Nanobody variants against a Rhodobacterales TetR/AcrR family transcriptional regulator

The nanobody covers a largely helical surface of a TetR/AcrR family transcriptional regulator from Rhodobacterales, where alanine-rich nonpolar patches lie alongside aromatic and charged side chains. All structures here are computed models, and the outcomes are predictions drawn from them, not measurements.

Target sequence: MNERSFSTGTRMAQANISEPPVQPDHRSVEILDGVRRAFSEKGFDGASMQDLARSCGMSVGNFYRYFPSKAAIVAALILRDLAEMEQSFRAILASDDPLSGLRATVRFRVSEASCIGEGQLWAEITAAALRKAEISAVTTHMEHEIVGYLTAIFAKVKGIDPEAARDRYYPQAMLIIMLVKSASMHPAENSVTQTRLTDLLLRTIDRTIDDVAADDLKGRTYA

Starting nanobody: EVQLVESGGGLVQPGRSLTLSCAASGFTYSDIASGWYRQAPGKQRELVAAIDDGKTKYADSVKGRFTISRDNAKNSIYLQMNSLRPEDTALYYCAIKAFQIILGIRVFVDEYWGQGTQVTVSS

Here is the predicted structure of the unmutated complex.
């Protein structure tokens, strides 16, 4: 007779059993952080699968069981980023003032863009996407999902169907994505000029959001 | 929250059989690789059997005696252990690697483990 009872909430995550769960869950976070370090040090194209495995504390054979290609790694990084974004956007959609929540989230993301490693990695991935169709497909998918989040917020604010909001406000959503992405890839500098640039960028995003809010739904979406 | 619950372990005589079960809950991924691992006292954890997309793999020491299977409807993984030997005595763990298909790419999401169920084979 088996005396083992139902395992309730205890995890054997990576043999560090006593540690509490973390969001996102621990094993994938640990592995992808090691991958990020190797890419930051050696570049996306320059890091071999051996380099990646070593940075994660794994044998090459074991690493391949998680990631059979660099495209799979990029997809995993994107999946994690999208999962974090989804949590934020879900909170915005549940709030009484979605536009205020969106403005705050964008401001936080632009401020976070000064964090080391993320902007360098995404610049490397963007460059790789120009040469490799499989990488381009994955990064295009990420943008499509983020457009979906932004236009869902716009749909709620304007009281229109989500698909109609996507059709009408794609340019505004894409401009916001482009501006935030550009900020993340631009090296952070402690200067008055950098502060003025960031303020201008945030005001431009706010005006783009204002244009959506003020749109009377009778004119062309791009005129 | 994802939970893996093993059952079916116990004390048995050599030559007898046991069926281990692993029930997964809080788990909505349809693309998983599942496995049973074991750790005997003083030894490293080792793979016993794995199943991924209907394809199975077994440790040499258990081939022909153990069978892994998966019931997608019950979200459960089973290990049928026949002709048990004292060398099979170990703490048996269920593990699941979760994947998601994105643009035809199989993308690792996370890995989950149970707390283990003890199997003891002795006279």
């Amino acid at each position: 007779m088996n005396e083992r009872s139902f395992s309730t909430g205890t995890r054997m995550a990576q043999a560090n059993i006593s540690e509490p769960p973390v969001q996102p869950d621990h094993r994938s976070v640990e592995i992808l952080d090691g991958v990020r370090r190797a890419f930051s040090e050696k570049g996306f194209d320059g890091a071999s699968m051996q380099d990646l495995a070593r940075s994660c504390g794994m044998s090459v054979g074991n690493f391949y069981r998680y990631f059979p290609s660099k495209a799979a790694i990029v997809a995993a990084l994107i999946l994690r980023d999208l999962a974090e974004m989804e949590q934020s956007f879900r909170a915005i959609l549940a709030s009484d003032d979605p536009l205020s929540g969106l403005r705050a989230t964008v401001r936080f993301r632009v401020s976070e863009a000064s964090c080391i490693g993320e902007g360098q990695l995404w610049a490397e991935i963007t460059a790789a996407a120009l040469r490799k169709a499989e990488i381009s497909a994955v990064t295009t998918h990420m943008e499509h999902e983020i457009v979906g989040y932004l236009t869902a917020i716009f749909a709620k604010v304007k009281g229109i169907d989500p698909e109609a909001a996507r059709d009408r406000y794609y340019p505004q959503a894409m401009l916001i994505i482009m501006l935030v992405k550009s900020a993340s890839m631009h090296p952070a500098e402690n200067s008055v000029t950098q502060t003025r640039l960031t303020d201008l960028l945030l005001r431009t995003i706010d005006r783009t959001i204002d244009d959506v809010a003020a749109d009377d739904l009778k004119g062309r979406t791009y005129a | 929250e994802v939970q893996l619950v093993e059952s079916g372990g116990g004390l048995v005589q050599p030559g007898r059989s046991l069926t281990l079960s692993c029930a997964a809950s809080g788990f909505t991924y349809s693309d998983i690789a599942s496995g049973w691992y074991r750790q005997a006292p003083g030894k490293q954890r080792e793979l016993v059997a794995a199943i991924d997309d209907g394809k199975t793999k077994y440790a040499d020491s258990v081939k022909g005696r153990f069978t892994i299977s998966r019931d997608n409807a019950k979200n459960s993984i089973y290990l049928q252990m026949n002709s048990l030997r004292p060398e099979d005595t170990a703490l048996y763990y269920c593990a699941i690697k979760a994947f998601q298909i994105i643009l035809g790419i199989r993308v690792f999401v996370d890995e989950y483990w149970g707390q283990g169920t003890q199997v003891t084979v002795s006279s």

Numbering is sequential along each chain, with no antibody scheme. Initially, the nanobody's third binding loop, CDR3, supplies nearly all the contacts, reaching target residues around Ser28, Tyr66, Ala75 and His141. Each trial mutates the baseline, meaning the best design so far, and is compared with it.

Trial 1. The CDR3 mutations L103Y and V109L score far below the starting design. Leu103 rests against target Ala137, Val138 and His141, while Val109 only grazes target Ser28 and Leu79. Tyrosine may be too bulky for the first patch, but the variant cannot be placed reliably, so the cause stays uncertain.

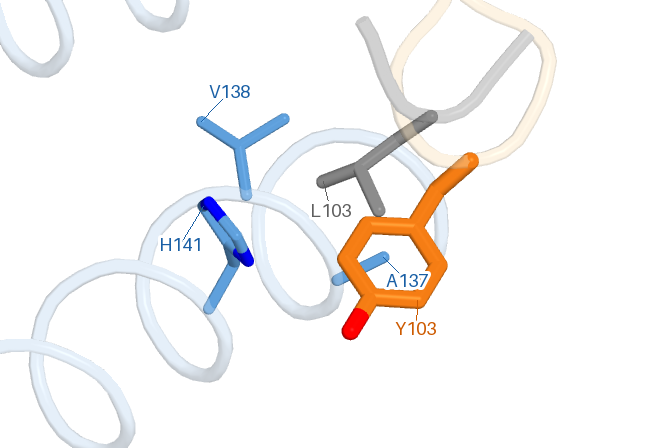
L103Y is shown with the old side chain gray, the new one orange, and target Ala137, Val138 and His141 blue. Each close-up shows one of several predicted models, with close polar atoms joined by dashes; some don't hold up in repeat predictions, and the text doesn't count them.

Trial 2. K57E, in CDR2, scores far above the baseline and is carried forward. Lys57 holds a positive charge near target Arg65, whereas Glu57 forms a salt bridge with that arginine in a shifted pose. Replacing repulsion with attraction probably explains the gain.

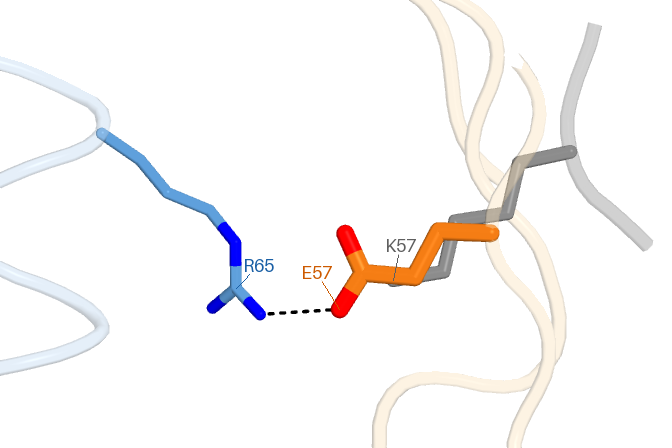
K57E is shown beside target Arg65.

Trial 3. With F108W and Y112R in CDR3, the design scores far below the baseline. Phe108 nestles among target Ser28, Ile31, Tyr66 and Phe67, while Tyr112 has no consistent partner. The variant yields no dependable pose. Crowding by the larger indole is plausible, but cannot be separated from the added positive charge.

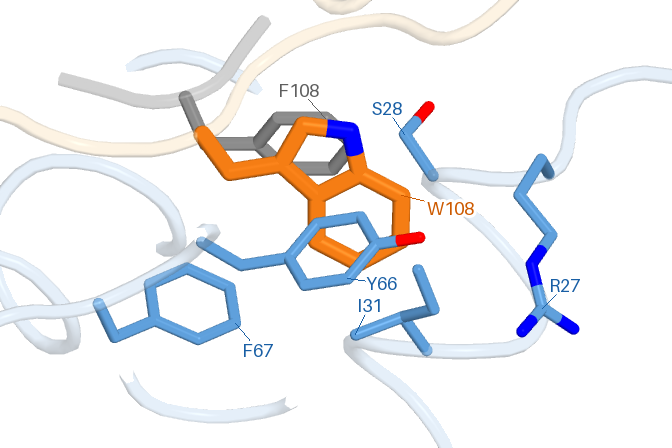
F108W is laid onto the earlier pose, near target Ser28, Ile31, Tyr66 and Phe67.

Trial 4. K97L and L103V, both in CDR3, together score above the baseline and are kept. Lys97 lies against target Tyr66, and Leu97 contacts Arg65 as well. Leu103 now meets only target Ala137 and His141, to which Val103 adds Val138. The shifted pose loses the Glu57 salt bridge and the hydrogen bond from Asp110 to the target Ser28 backbone. Less positive charge near Arg65, a neater fit by valine, or both may outweigh these losses.

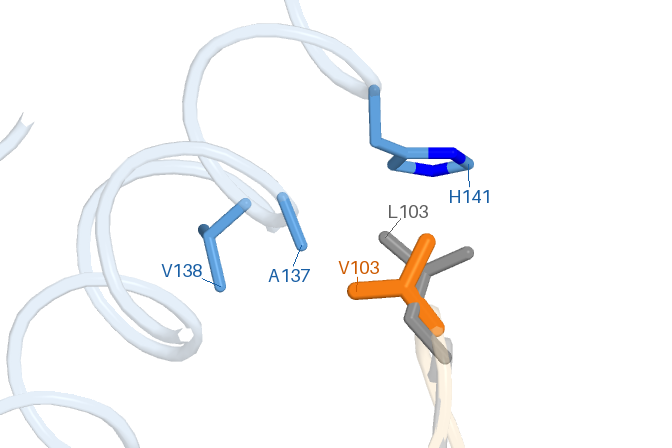
L103V is shown against target Ala137, Val138 and His141.

Trial 5. Pairing A50L in CDR2 with F108M in CDR3 gives a design that scores far below the baseline. Leu50 leans on target Arg65, which alanine scarcely reaches, but Met108 loses target Phe67 while keeping Ser28 and Tyr66. Nanobody Leu97 and Glu111 also stop packing against Tyr66. Looser packing around these aromatics may cost more than the gains elsewhere, including a restored Glu57 salt bridge, can repay.

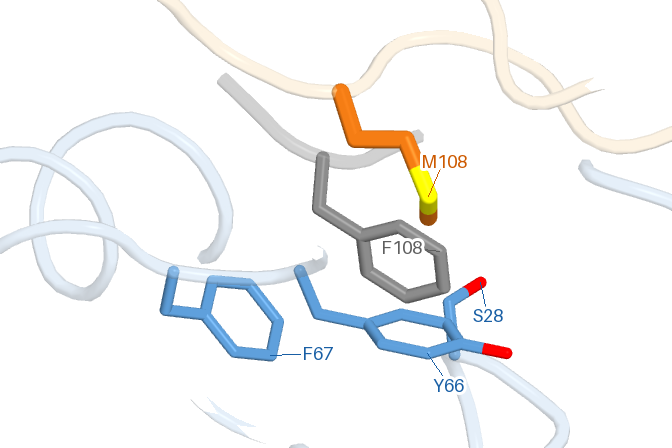
F108M is shown with target Ser28, Tyr66 and Phe67.

Trial 6. The CDR3 pair L97V and I105M scores below the baseline. The shorter Val97 keeps target Tyr66 but loses Arg65. Met105 retains isoleucine's contacts with target Ala72 and Glu134 and adds Ala71 and Val138, and the polar bonds lost in trial 4 return. With so much gained, the contacts do not readily explain the decline.

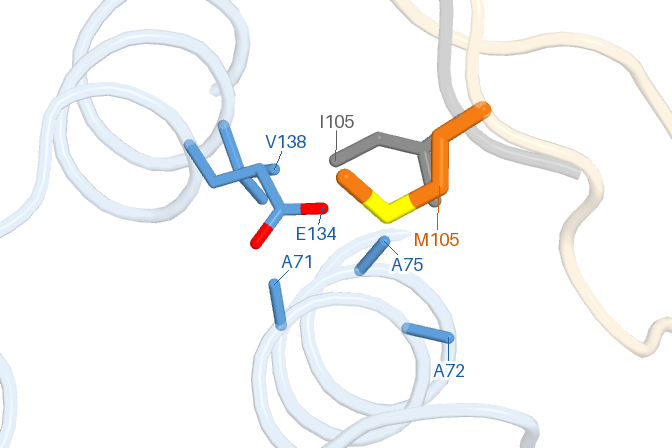
I105M is shown among target Ala71, Ala72, Glu134 and Val138.

Trial 7. A variant carrying D110H and E111Y in CDR3 scores far below the baseline. Asp110 hydrogen-bonds to target Ser28, while Glu111 forms a salt bridge with target Arg27 and a hydrogen bond with Tyr66. His110 finds no lasting contact, and Tyr111 merely lies against target His26 and Tyr66. The rings appear to be poor substitutes for the acids' polar bonds, even with the Glu57 salt bridge back.

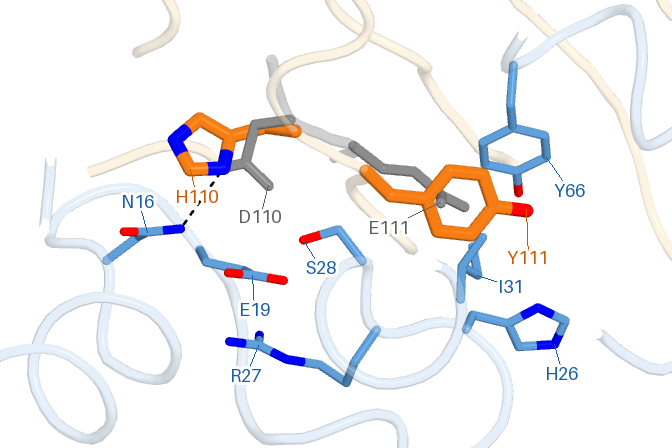
D110H and E111Y are shown near target His26, Arg27, Ser28 and Tyr66.

Trial 8. V103G combined with E111Q, again in CDR3, scores below the baseline. Lacking a side chain, Gly103 gives up target Val138 and His141 and only brushes Ala137. Gln111 still hydrogen-bonds to target Tyr66, but its neutral amide cannot keep the salt bridge with Arg27. Either loss could contribute.

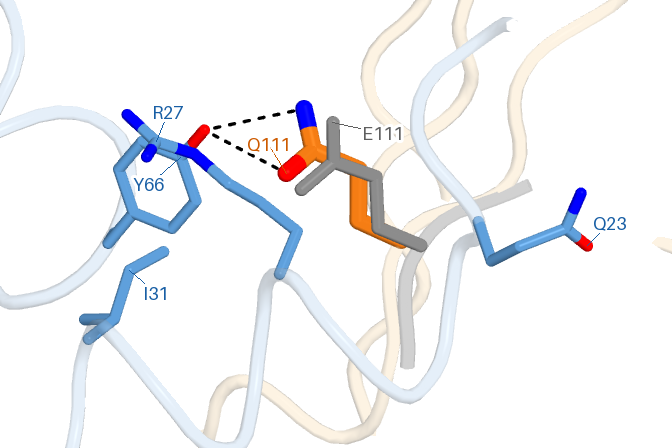
E111Q is shown with target Arg27, Ile31 and Tyr66.

Trial 9. After the CDR3 mutations D110I and E111D, the design scores far below the baseline. Ile110 has no polar side chain to bond with target Ser28. Asp111 keeps the charge but is one methylene shorter, and holds neither target Arg27 nor Tyr66. Reach may therefore matter, although the nanobody adopts a different pose and neither mutation is isolated.

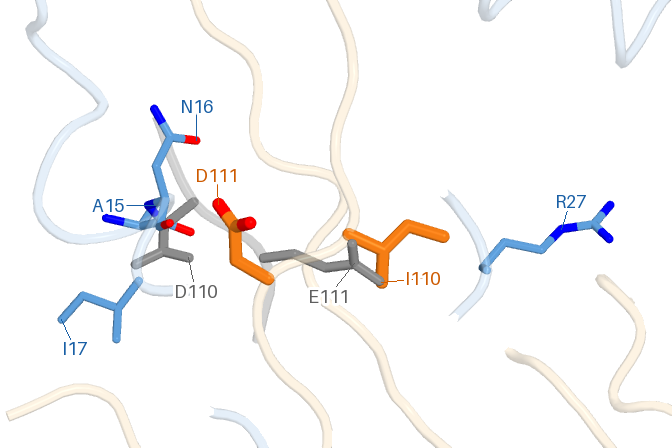
D110I and E111D are shown near target Ala15, Asn16, Ile17 and Arg27, with the old binder laid onto the new pose.

Trial 10. S34Q in CDR1 and F108G in CDR3 together score far below the baseline. Ser34 skims target Arg65, and Gln34 has no steady partner. Gly108 makes a backbone-to-backbone hydrogen bond with target Tyr66 but forfeits the ring's packing on Ser28, Tyr66 and Phe67, while nanobody Val107 slides from target Ala75 to Ala72. Lost packing and a floppier loop are plausible causes.

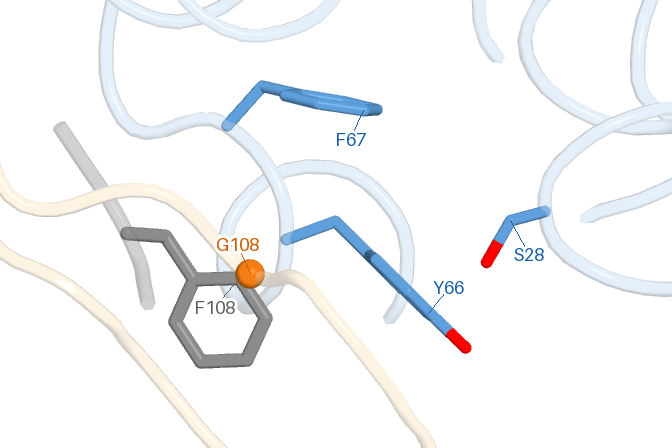
F108G is shown beside target Ser28, Tyr66 and Phe67.

Trial 11. On its own, F108P scores below the baseline. Pro108 keeps target Tyr66 and Phe67 but loses Ser28. The pose shifts, bringing nanobody Ile105 onto target Ala71 and nanobody Trp113 onto target Pro24, and breaking the salt bridge from Glu111 to target Arg27. Proline's constrained backbone may suit this part of CDR3 poorly.

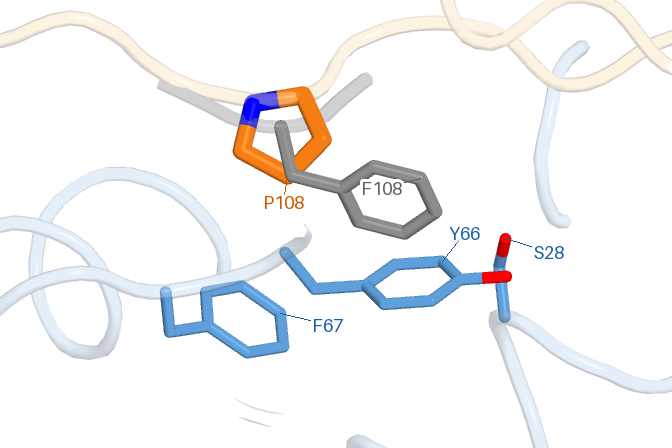
F108P is shown against target Ser28, Tyr66 and Phe67.

Trial 12. The design with L97D and V109A in CDR3 scores far below the baseline. Asp97 keeps target Tyr66 and trades leucine's packing on Arg65 for a salt bridge. Ala109 hardly reaches target Leu79, where valine rests, and nanobody Glu111 loses its packing on Tyr66. The new charge pair apparently cannot make up for the lost nonpolar contact.

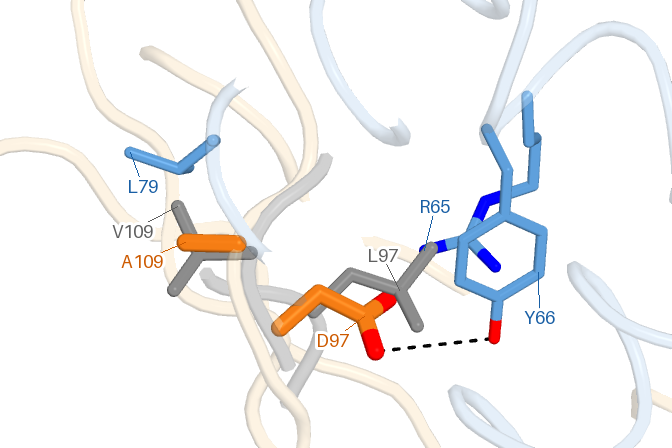
L97D and V109A are shown with target Arg65, Tyr66 and Leu79.

Trial 13. F108V scores about level with the baseline and is not kept. Of phenylalanine's target partners, Val108 retains only Phe67, and the Glu111 salt bridge breaks. However, nanobody Leu47, Ala50 and Ile105 settle against target Asn62, Arg65 and Ala71, respectively. These contacts may compensate, so an aromatic ring at position 108 does not appear essential.

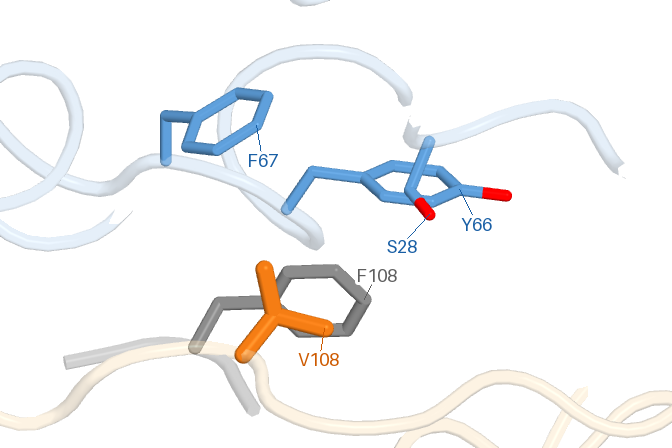
F108V is shown near target Ser28, Tyr66 and Phe67.

Trial 14. V109I, in CDR3, leaves the score essentially unchanged, and the baseline stands. Val109 sits against target Leu79, whereas the larger Ile109 only grazes Leu79 and Arg80 in a shifted pose. The extra carbon seems to find no useful space to fill.

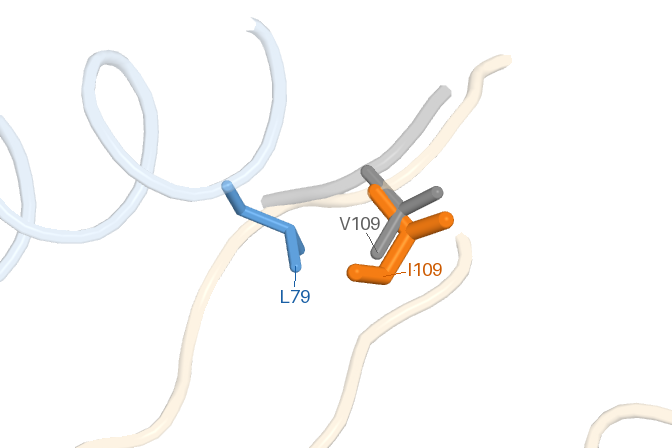
V109I is shown beside target Leu79.

Trial 15. The single CDR3 mutation F99L scores far below the baseline. Phe99 makes only glancing contact with target Arg65 and Tyr66, yet Leu99 ends up against target Ala72 and Ala75 in a different pose. The phenyl ring may support the loop shape that presents other side chains to the target.

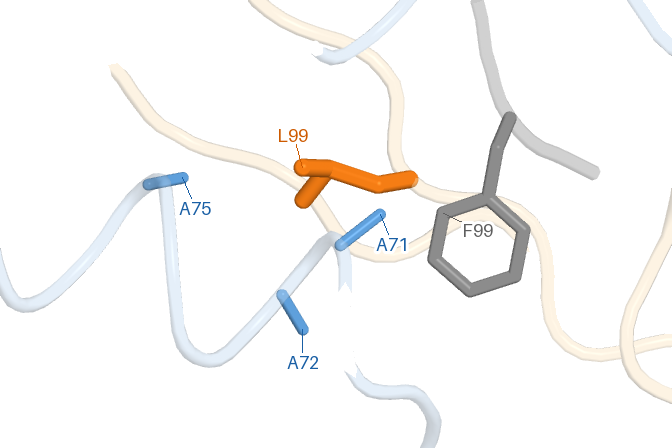
F99L is shown near target Ala71, Ala72 and Ala75, with the old binder laid onto the new pose.

Trial 16. A50W in CDR2 with D110E in CDR3 scores above the baseline, and both are retained. Trp50 lies against target Arg65, which alanine scarcely reaches, and the Glu57 salt bridge to that arginine returns. Glu110 loses aspartate's hydrogen bond to target Ser28 and only brushes Pro24, Asp25 and Ser28. Indole rings pair well with arginine, making tryptophan a plausible contributor, but neither mutation is tested alone.

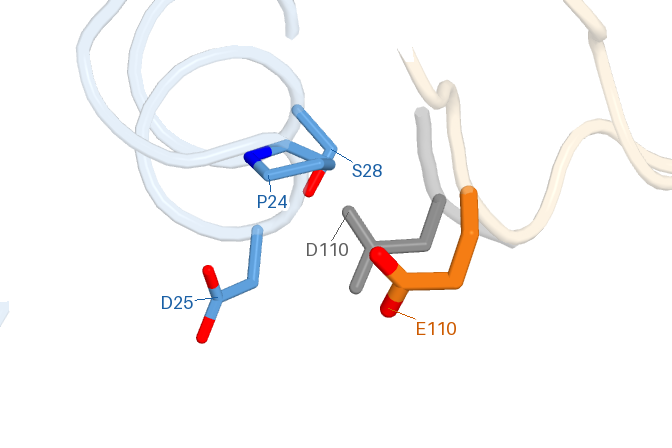
D110E is shown with target Pro24, Asp25 and Ser28.

Trial 17. E110R scores on a par with the baseline and is not carried forward. Where Glu110 has only marginal contacts, Arg110 packs against target Asp25 and forms a salt bridge with it. The contacts do not explain the tie, although an exposed charge pair often gains little over interaction with water.

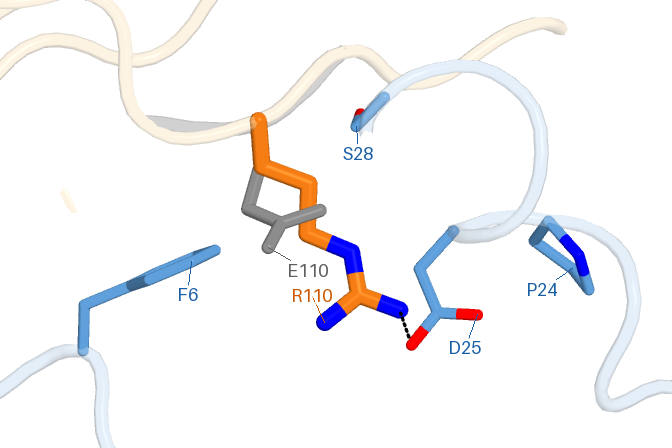
E110R is shown near target Pro24, Asp25 and Ser28, with the old binder laid onto the new pose.

The best design overall comes from trial 16. It carries A50W, K57E, K97L, L103V and D110E, scores far above the start, and has a confidently predicted interface.

Final nanobody: EVQLVESGGGLVQPGRSLTLSCAASGFTYSDIASGWYRQAPGKQRELVAWIDDGKTEYADSVKGRFTISRDNAKNSIYLQMNSLRPEDTALYYCAILAFQIIVGIRVFVEEYWGQGTQVTVSS

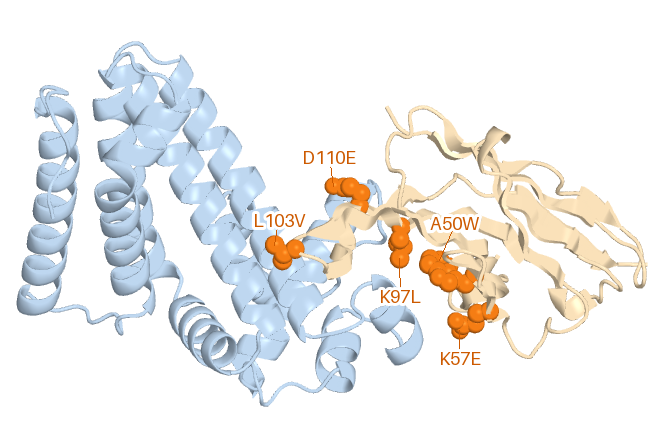
The whole final complex is shown with the target pale blue, the nanobody pale orange and the side chains that differ from the start as orange spheres.

The predictions favor a binder that surrounds target Arg65 with an acid at position 57, leucine at 97 and tryptophan at 50, the last two supported only by paired mutations. Along CDR3, they favor nonpolar side chains: Ile102 and Val103 by target His141, Ile105 by target Ala72 and Glu134, Val107 on target Ala75 and Ala76, and Phe108 on target Ser28, Tyr66 and Phe67. Glutamate at 111 has the length and charge to engage target Arg27 and Tyr66 together. Framework Tyr37 adds a hydrogen bond to target Asn62, and nanobody Tyr112 rests on target Pro24.

The models tolerate valine at 108, isoleucine at 109 and either charge at 110. They disfavor lysine at 57, proline at 108 and leucine in place of Phe99, despite that ring's sparse contacts. Paired mutations also argue, less directly, against valine or aspartate at 97, tyrosine or glycine at 103, tryptophan, methionine or glycine at 108, and replacing Glu111.